# A minibinder against a putative TetR family regulator

The target is a putative TetR family transcriptional regulator from Actinomycetes.

Target sequence: MGTRDADTGRQSIMLAVWQLIAHHGIEAVTFRRVAERAHVSVGRIQHHYGTRDALVRAACAAMIEGAHAQYQELPDDPSARLKHILLHALPDSPRARFGASVWHAYLAKSVDDAEISRLLAETKRGTEDECVRLIKLSTRPPGDIDARIAARRLLALADGLTVRVLIGDLSGREAHELLESELAALGR

Starting binder sequence: MKKLFGFGDMFIFGIMKMLEKMIKNDKSEESKKFVKNMLEMLIEIFKDNGGDEELIKELEKMFKEVDE

This is the structural model for those sequences.
């Protein structure tokens, strides 16, 4: 027993929350529904999280932490990492669509939840800073101000394309090609 | 260092990687129950989102391997 058992219970609870959000919306999250899906007691969830709102916020933080951990395992190749940040956000696979759907549910919730707004804003700032770092490590880097502008433009484009794919306006392929084209133009 | 991302398939990849490791390294009944529950959740999610046939096959294979 040990750290693994605690992580196991937490991961099951977090996945149950994300599944409820992706299938039924954030308002569907209740201790009872989460307990049923995660095969844990309501009491265990209440003990660890206290309130429904705290559980919803913890699941947002866990989503961000999980993506960050996976990113850290990528090979240390600036071009590949930049591509990964921008292209893996696009909902052009069931996994990416699931993640994007959950993220956008939290984005909507952030309108009236300051803690969620803070978490999402910090994530976007950190992502932009990393993109700047990666652009500056490229073979032919632009100057400092141009690197920030490029990172901001690319992230804004990726965010906008993700929305259009989620609502069925653009295909994942169309979005991918547009973003790849902008990445190629940066390298020139 | 601040957290970088909260979207896309990156956090799902992390969960799948953890489950593979648990299948290989922890044969307890508690671990098997957890892994099966997680795999069922993932399978349900991906069947509902247009079905990635290859991914669903991989998840079903992992489910089968839990008891091996």
């Amino acid at each position: 027993m040990g750290t693994r058992d605690a992580d196991t219970g937490r991961q099951s609870i977090m996945l149950a929350v994300w599944q409820l959000i992706a299938h039924h919306g954030i308002e569907a999250v209740t201790f009872r529904r989460v307990a049923e899906r995660a095969h844990v007691s309501v009491g265990r969830i209440q003990h660890h999280y206290g309130t429904r709102d705290a559980l919803v916020r913890a699941a947002c933080a866990a989503m961000i932490e999980g993506a960050h951990a996976q990113y850290q395992e990528l090979p240390d190749d600036p071009s590949a990492r930049l591509k990964h940040i921008l292209l893996h956000a696009l909902p052009d696979s069931p996994r990416a669509r699931f993640g994007a759907s959950v993220w956008h549910a939290y984005l909507a919730k952030s309108v009236d939840d300051a803690e969620i707004s803070r978490l999402l804003a910090e994530t976007k700032r950190g992502t932009e800073d990393e993109c700047v770092r990666l652009i500056k490590l490229s073979t032919r880097p632009p100057g400092d101000i141009d690197a920030r502008i490029a990172a901001r433009r690319l992230l804004a484009l990726a965010d906008g394309l993700t929305v259009r794919v989620l609502i069925g306006d653009l295909s994942g392929r169309e979005a991918h090609e547009l973003l790849e084209s902008e990445l190629a133009a940066l390298g020139r | 260092m601040k957290k970088l991302f909260g979207f896309g398939d990156m956090f799902i990849f992390g969960i799948m990687k953890m489950l593979e490791k648990m299948i290989k390294n922890d044969k307890s009944e508690e671990s098997k129950k957890f892994v099966k529950n997680m795999l069922e959740m993932l399978i349900e999610i991906f069947k509902d989102n247009g079905g990635d046939e290859e991914l669903i096959k991989e998840l079903e294979k992992m489910f089968k391997e839990v008891d091996e």

All structures and binding outcomes described here are computed predictions, not measurements.

## Hydrophobic contacts on the first two helices

The first trial, F46E, puts a carboxylate on the binder's second helix, where Phe46 rests against the target's Pro94 and Arg95. On this prediction, the mutation would weaken binding. No reliable bound arrangement emerges, but the result suggests that an opposite charge near Arg95 cannot replace the ring's packing. The starting design remains the template, the best design so far on which each trial is built.

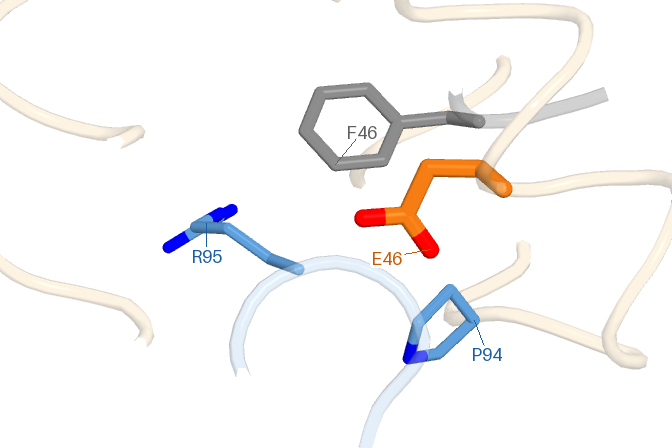
F46E beside target Pro94 and Arg95, with the old side chain gray, the new one orange and target residues blue. These views use one predicted model apiece and draw its polar contacts as dashes; some don't hold up in repeat predictions, and the text doesn't count them.

I45A shortens the neighboring Ile45, which contacts the target's Gln19 and Phe98. Predicted affinity falls below the template's. The binder cannot be placed with confidence; presumably a methyl group is too short to reach those partners.

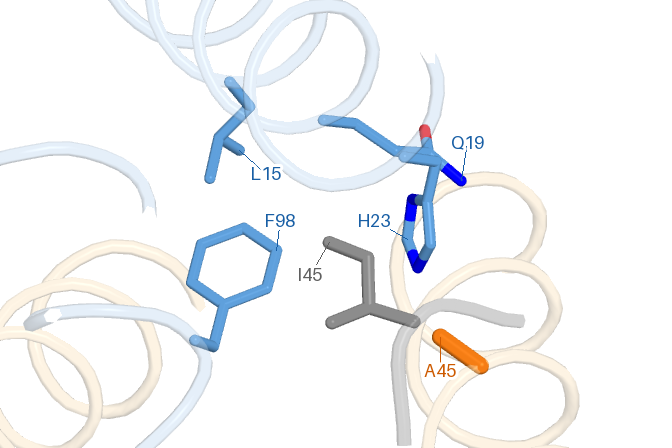
I45A with target Leu15, Gln19, His23 and Phe98.

I15A makes the same truncation on the first helix, where binder Ile15 leans on target Trp18. The modelled hold loosens. Again there is no dependable pose, though lost hydrophobic contact with the indole is a plausible cause.

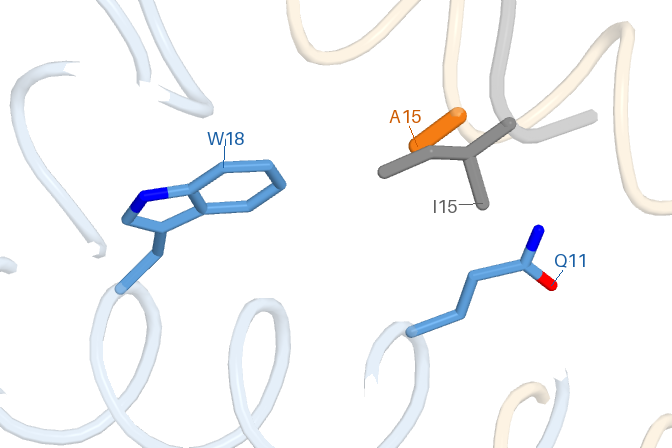
I15A with target Gln11 and Trp18.

## The first helix near target Gln70

F13T replaces binder Phe13, which only grazes the target's Gln70 and Arg95. The mutation appears favorable to binding in the model and enters the template. Thr13 hydrogen-bonds to Arg95, while new hydrogen bonds also join binder Lys17 to target Gln70 and binder Asn37 to the backbone of target Ala38. The gain could come from these bonds or from removing a bulky, underused ring.

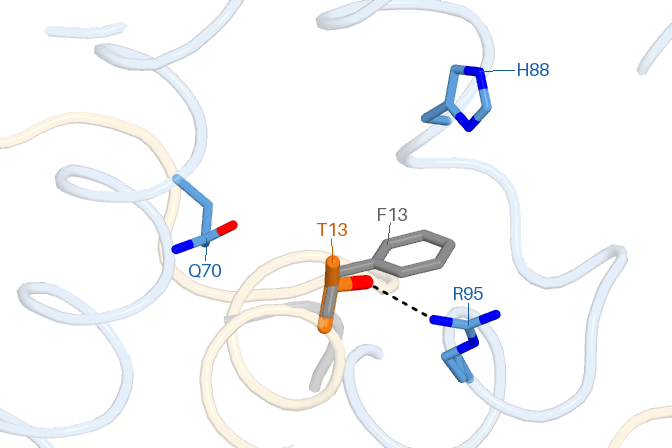
F13T with target Gln70, His88 and Arg95.

M10L changes binder Met10, which lies among the target's Ala67, Gln70, Tyr71 and His84. The computed effect is about neutral, and the template keeps methionine. Leucine gives up Ala67 but holds the other partners, so a similarly sized hydrophobic side chain seems to serve.

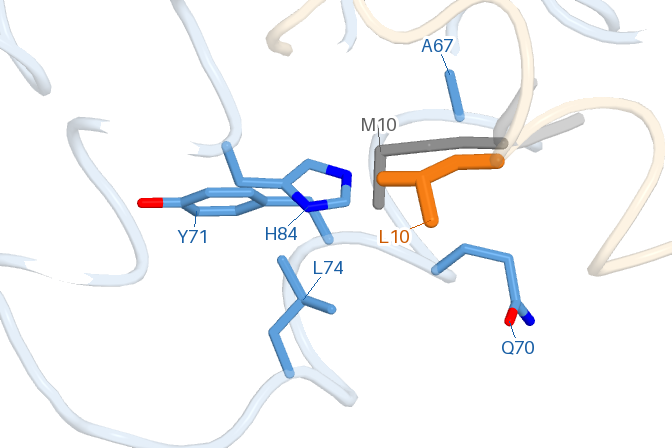
M10L with target Ala67, Gln70, Tyr71, Leu74 and His84.

## The helical face, from target Leu15 to His84

I45F puts a ring in place of binder Ile45, which in this template touches target Leu15, Gln19, His23 and Phe98 and makes a backbone hydrogen bond to His23. Binding is predicted to be weaker. Phenylalanine keeps Gln19 and Phe98 and reaches target Ala22, but loses Leu15 and His23. Binder Asn49 picks up a hydrogen bond to His23, while binder Glu44 loses its bond to Gln19. The ring probably fits this spot less well.

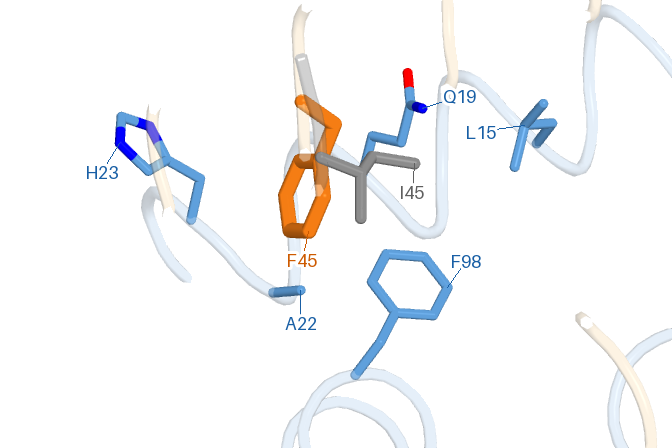
I45F with target Leu15, Gln19, Ala22, His23 and Phe98.

I45V takes a single carbon from the same isoleucine, keeping its branching. Expected affinity drops relative to the template. Valine still meets target Gln19 and Phe98 but misses Leu15 and His23, and the salt bridge from binder Asp26 to target Arg4 disappears. With smaller and larger replacements both faring worse, isoleucine's particular shape seems to matter.

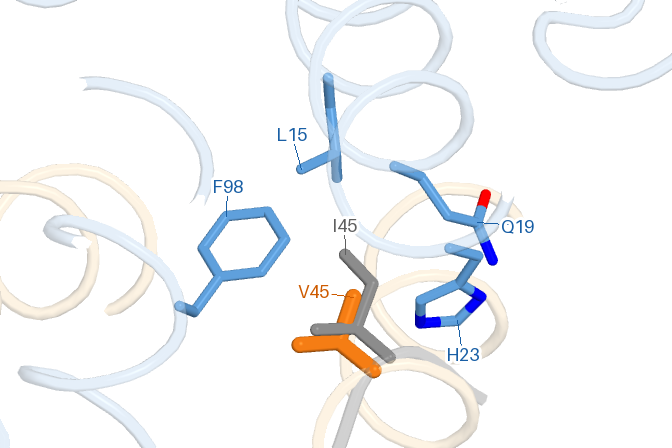
I45V with target Leu15, Gln19, His23 and Phe98.

L42V alters binder Leu42, a turn earlier, where it meets target Leu15. The modelled grip becomes far looser. There is no trustworthy pose to inspect, but valine's shorter reach and lower helix propensity could both contribute.

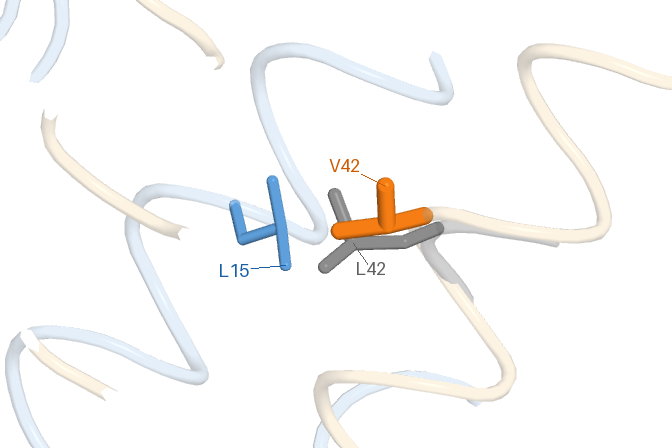
L42V with target Leu15.

M10K introduces a charge where binder Met10 nestles against target Ala67, Gln70, Tyr71 and His84. In the model this looks strongly unfavorable to binding. The complex is left undefined. Since leucine is tolerated, the likely problem is the cost of stripping water from lysine's charged tip. The template still carries only F13T.

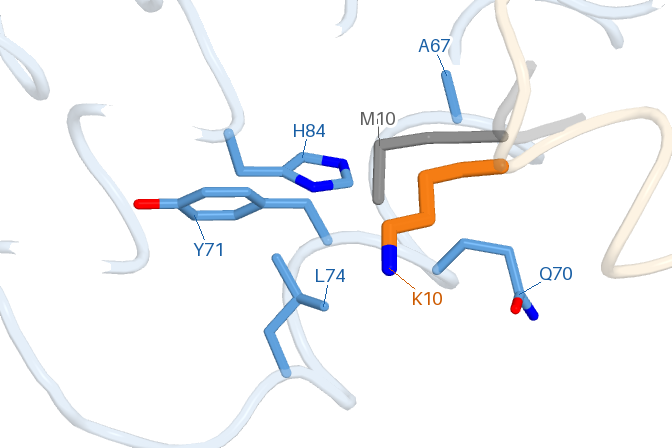
M10K, laid onto the earlier design's pose, with target Ala67, Gln70, Tyr71, Leu74 and His84.

## The N-terminal loop and the adjoining helices

The next trial is L4I+G6A+T13L+N49S. In the binder's loop, Leu4 contacts target His68, Tyr71 and Glu130, and Gly6 brushes target Met63 and Ala67. On its helices, Thr13 hydrogen-bonds to target Arg95, and Asn49 skims target His23, Pro94 and Phe98. The prediction for binding is favorable, and all four mutations join the template.

Ile4 keeps leucine's partners and makes a backbone hydrogen bond to His68, while Ala6 reaches target Ile85. Leu13 gives up threonine's hydrogen bond and hardly meets target Gln70, and Ser49 has no consistent partner. Elsewhere, binder Lys2 settles against target Arg125 and binder Asp9 forms a salt bridge with Arg95. A better-seated loop is a reasonable explanation, but no single mutation can take the credit. The Thr13 hydrogen bond, at least, appears dispensable in this combination.

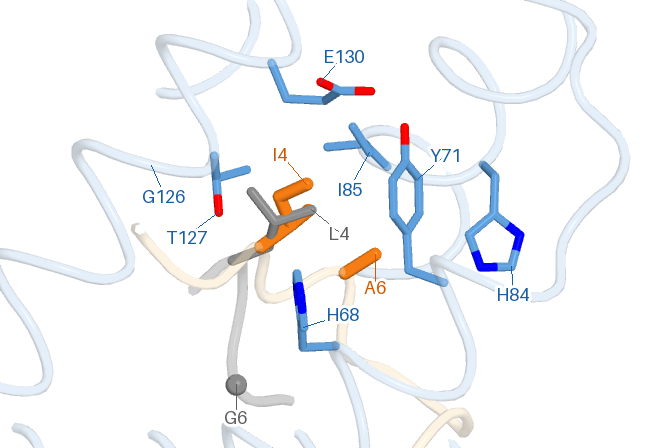
L4I+G6A with target His68, Tyr71, His84, Ile85, Gly126, Thr127 and Glu130.

M18V shortens binder Met18, which lies against target Gln11. The calculation has binding becoming much weaker. Valine scarcely reaches the glutamine, suggesting that methionine's length is needed to span the gap from the first helix.

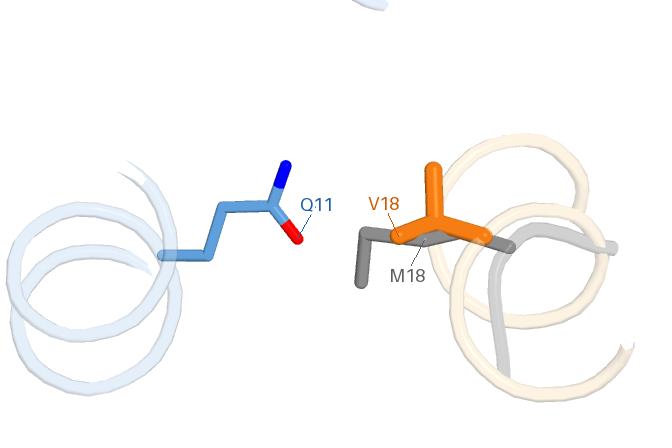
M18V with target Gln11.

F7G removes the side chain of binder Phe7, a loop residue touching target Ala89 and Trp103. Predicted affinity rises, and this becomes the template. Gly7 makes only glancing contact with target Ala67, His88 and Ala89. Binder Phe11 gains contact with Ala67, and binder Asp9 loses its salt bridge. These contacts do not readily explain the gain; perhaps glycine lets the loop adopt a less strained conformation.

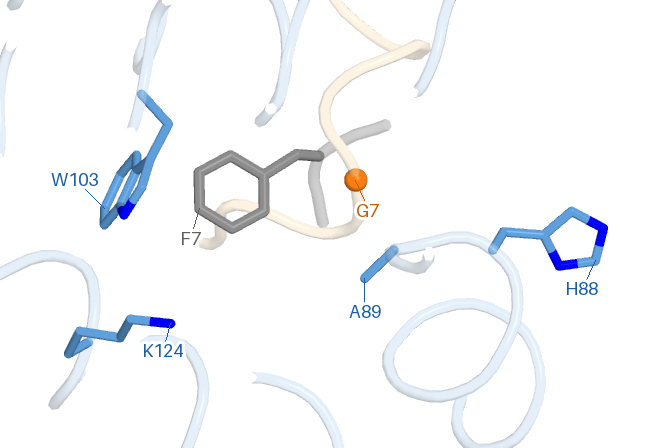
F7G with target His88, Ala89, Trp103 and Lys124.

G8Y+I12L+M41K+L42F spans the loop and two helices. Binder Gly8 sits lightly over target Arg95, Ala96, Gly99 and Ala100, and binder Ile12 contacts target Arg95 and Phe98. Binder Met41 covers target Ser12, Leu15, Ala16 and Arg37, with binder Leu42 also on Leu15. The computed hold is far looser, so the set is dropped.

Tyr8 actually packs broadly, including against target Trp103, and makes a backbone hydrogen bond with target His88. Leu12 touches target Trp18 and Phe98, and Phe42 retains Leu15. Lys41, however, loses methionine's packing, and the binder's Phe34 and Asn37 lose contact with target Gln11 and His39, respectively. A loosened second helix may outweigh the tyrosine's contacts, though the mutations' effects cannot be separated.

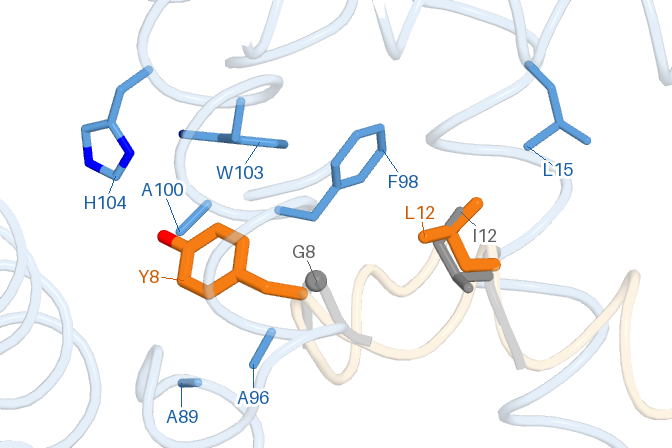
G8Y+I12L with target Leu15, Ala89, Ala96, Phe98, Ala100, Trp103 and His104.

## Around target Gln11, Trp18 and Phe98

M18V is now tried on the template containing Gly7, where binder Met18 still rests on target Gln11. The model again finds it highly unfavorable to binding. Valine makes only faint contact, and losses spread to binder Phe5 on target Thr123, binder Met41 on target Ser12, and the hydrogen bond from binder Glu44 to target Gln19. The same outcome in two backgrounds supports a need for reach, although valine's poor fit to helices may also count.

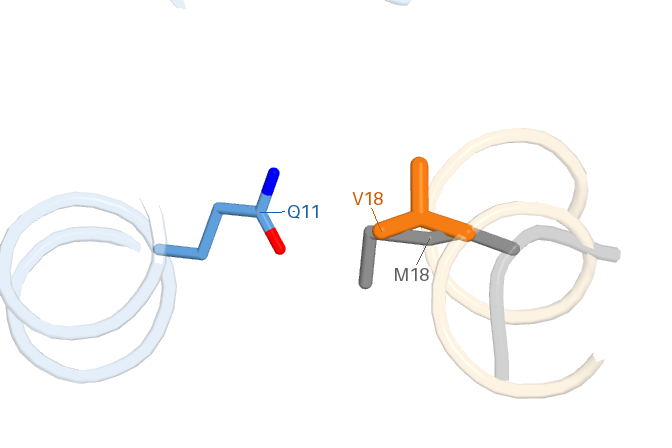
M18V with target Gln11.

I15M gives binder Ile15, packed against target Trp18, a longer and more flexible side chain. The predicted effect on binding is strongly unfavorable. Methionine keeps Trp18 and adds target Leu15 and Phe98, but binder Phe11 leaves target Gly66 and Ala67 and meets Val102. The extra length may displace that ring. Taken with I15A, this suggests that fit matters more here than the amount of contact.

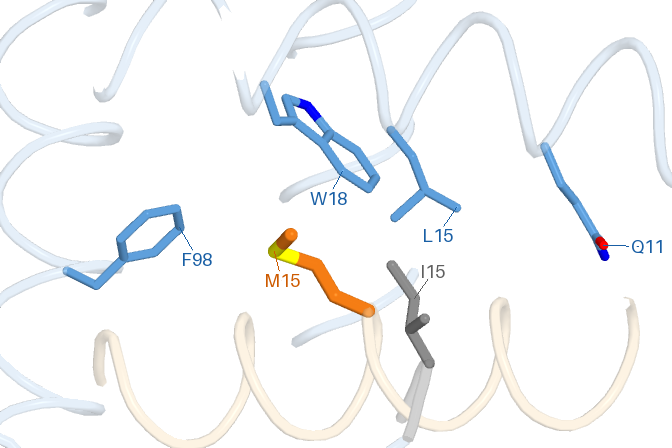
I15M with target Gln11, Leu15, Trp18 and Phe98.

F46Y adds a hydroxyl to binder Phe46, now lying against target Pro94, Arg95 and Phe98. Binding is expected to weaken, and the template is unchanged. Tyrosine keeps only Arg95. Binder Asp9 regains its salt bridge, but the binder's Ile12 and Ile15 lose target Arg95 and Trp18, respectively. As with glutamate, a polar group seems to disturb a largely nonpolar fit.

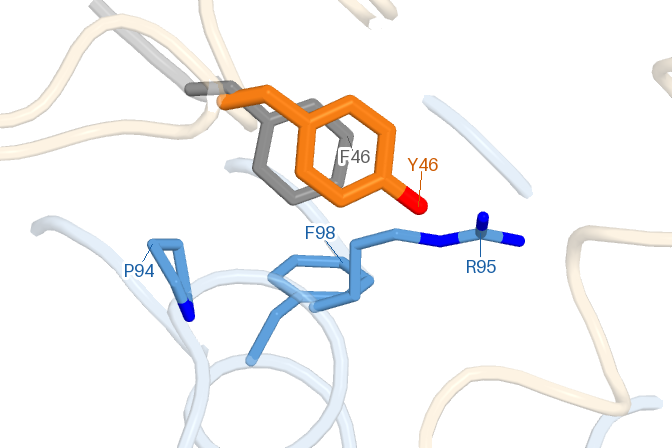
F46Y with target Pro94, Arg95 and Phe98.

## The interface as a whole

The best design is the template reached with F7G, which carries L4I+G6A+F7G+F13L+N49S relative to the start. It is predicted to bind far better than the starting design, and its interface is modelled with confidence.

Final binder sequence: MKKIFAGGDMFILGIMKMLEKMIKNDKSEESKKFVKNMLEMLIEIFKDSGGDEELIKELEKMFKEVDE

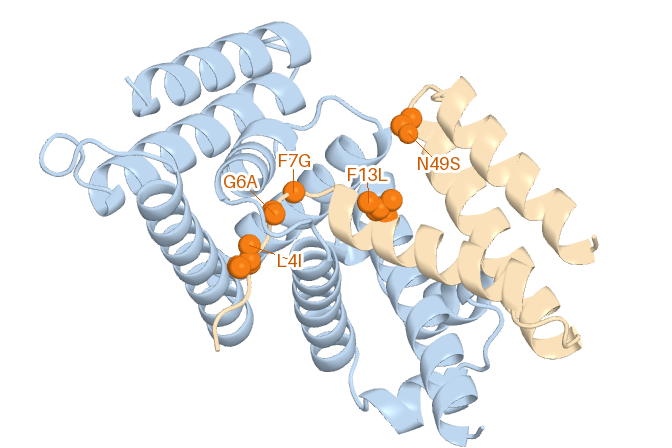
The final complex, with the target pale blue, the binder pale orange and side chains that differ from the start as orange spheres.

The predictions favor a closely fitted hydrophobic face on two binder helices. On the first, that means methionine or leucine at position 10 near target Tyr71 and His84, isoleucine at 15 on target Trp18, and methionine at 18 reaching target Gln11. On the second, it means leucine at 42 on target Leu15, isoleucine at 45 among target Leu15, Gln19, His23 and Phe98, and phenylalanine at 46 against target Pro94 and Arg95. The binder's Phe5, Phe11, Ile12, Met38 and Met41 also pack into the interface, though none is tested alone.

The favored loop has Ile4 on target His68, followed by small residues at binder positions 6 and 7, and position 13 needs no ring. The predictions argue against lysine at binder position 10, polar groups at 46, shorter side chains at 15, 18, 42 and 45, and a longer side chain at 15 or a bulkier one at 45. In these models, a new contact or salt bridge is usually a poor trade when the helices lose their existing packing.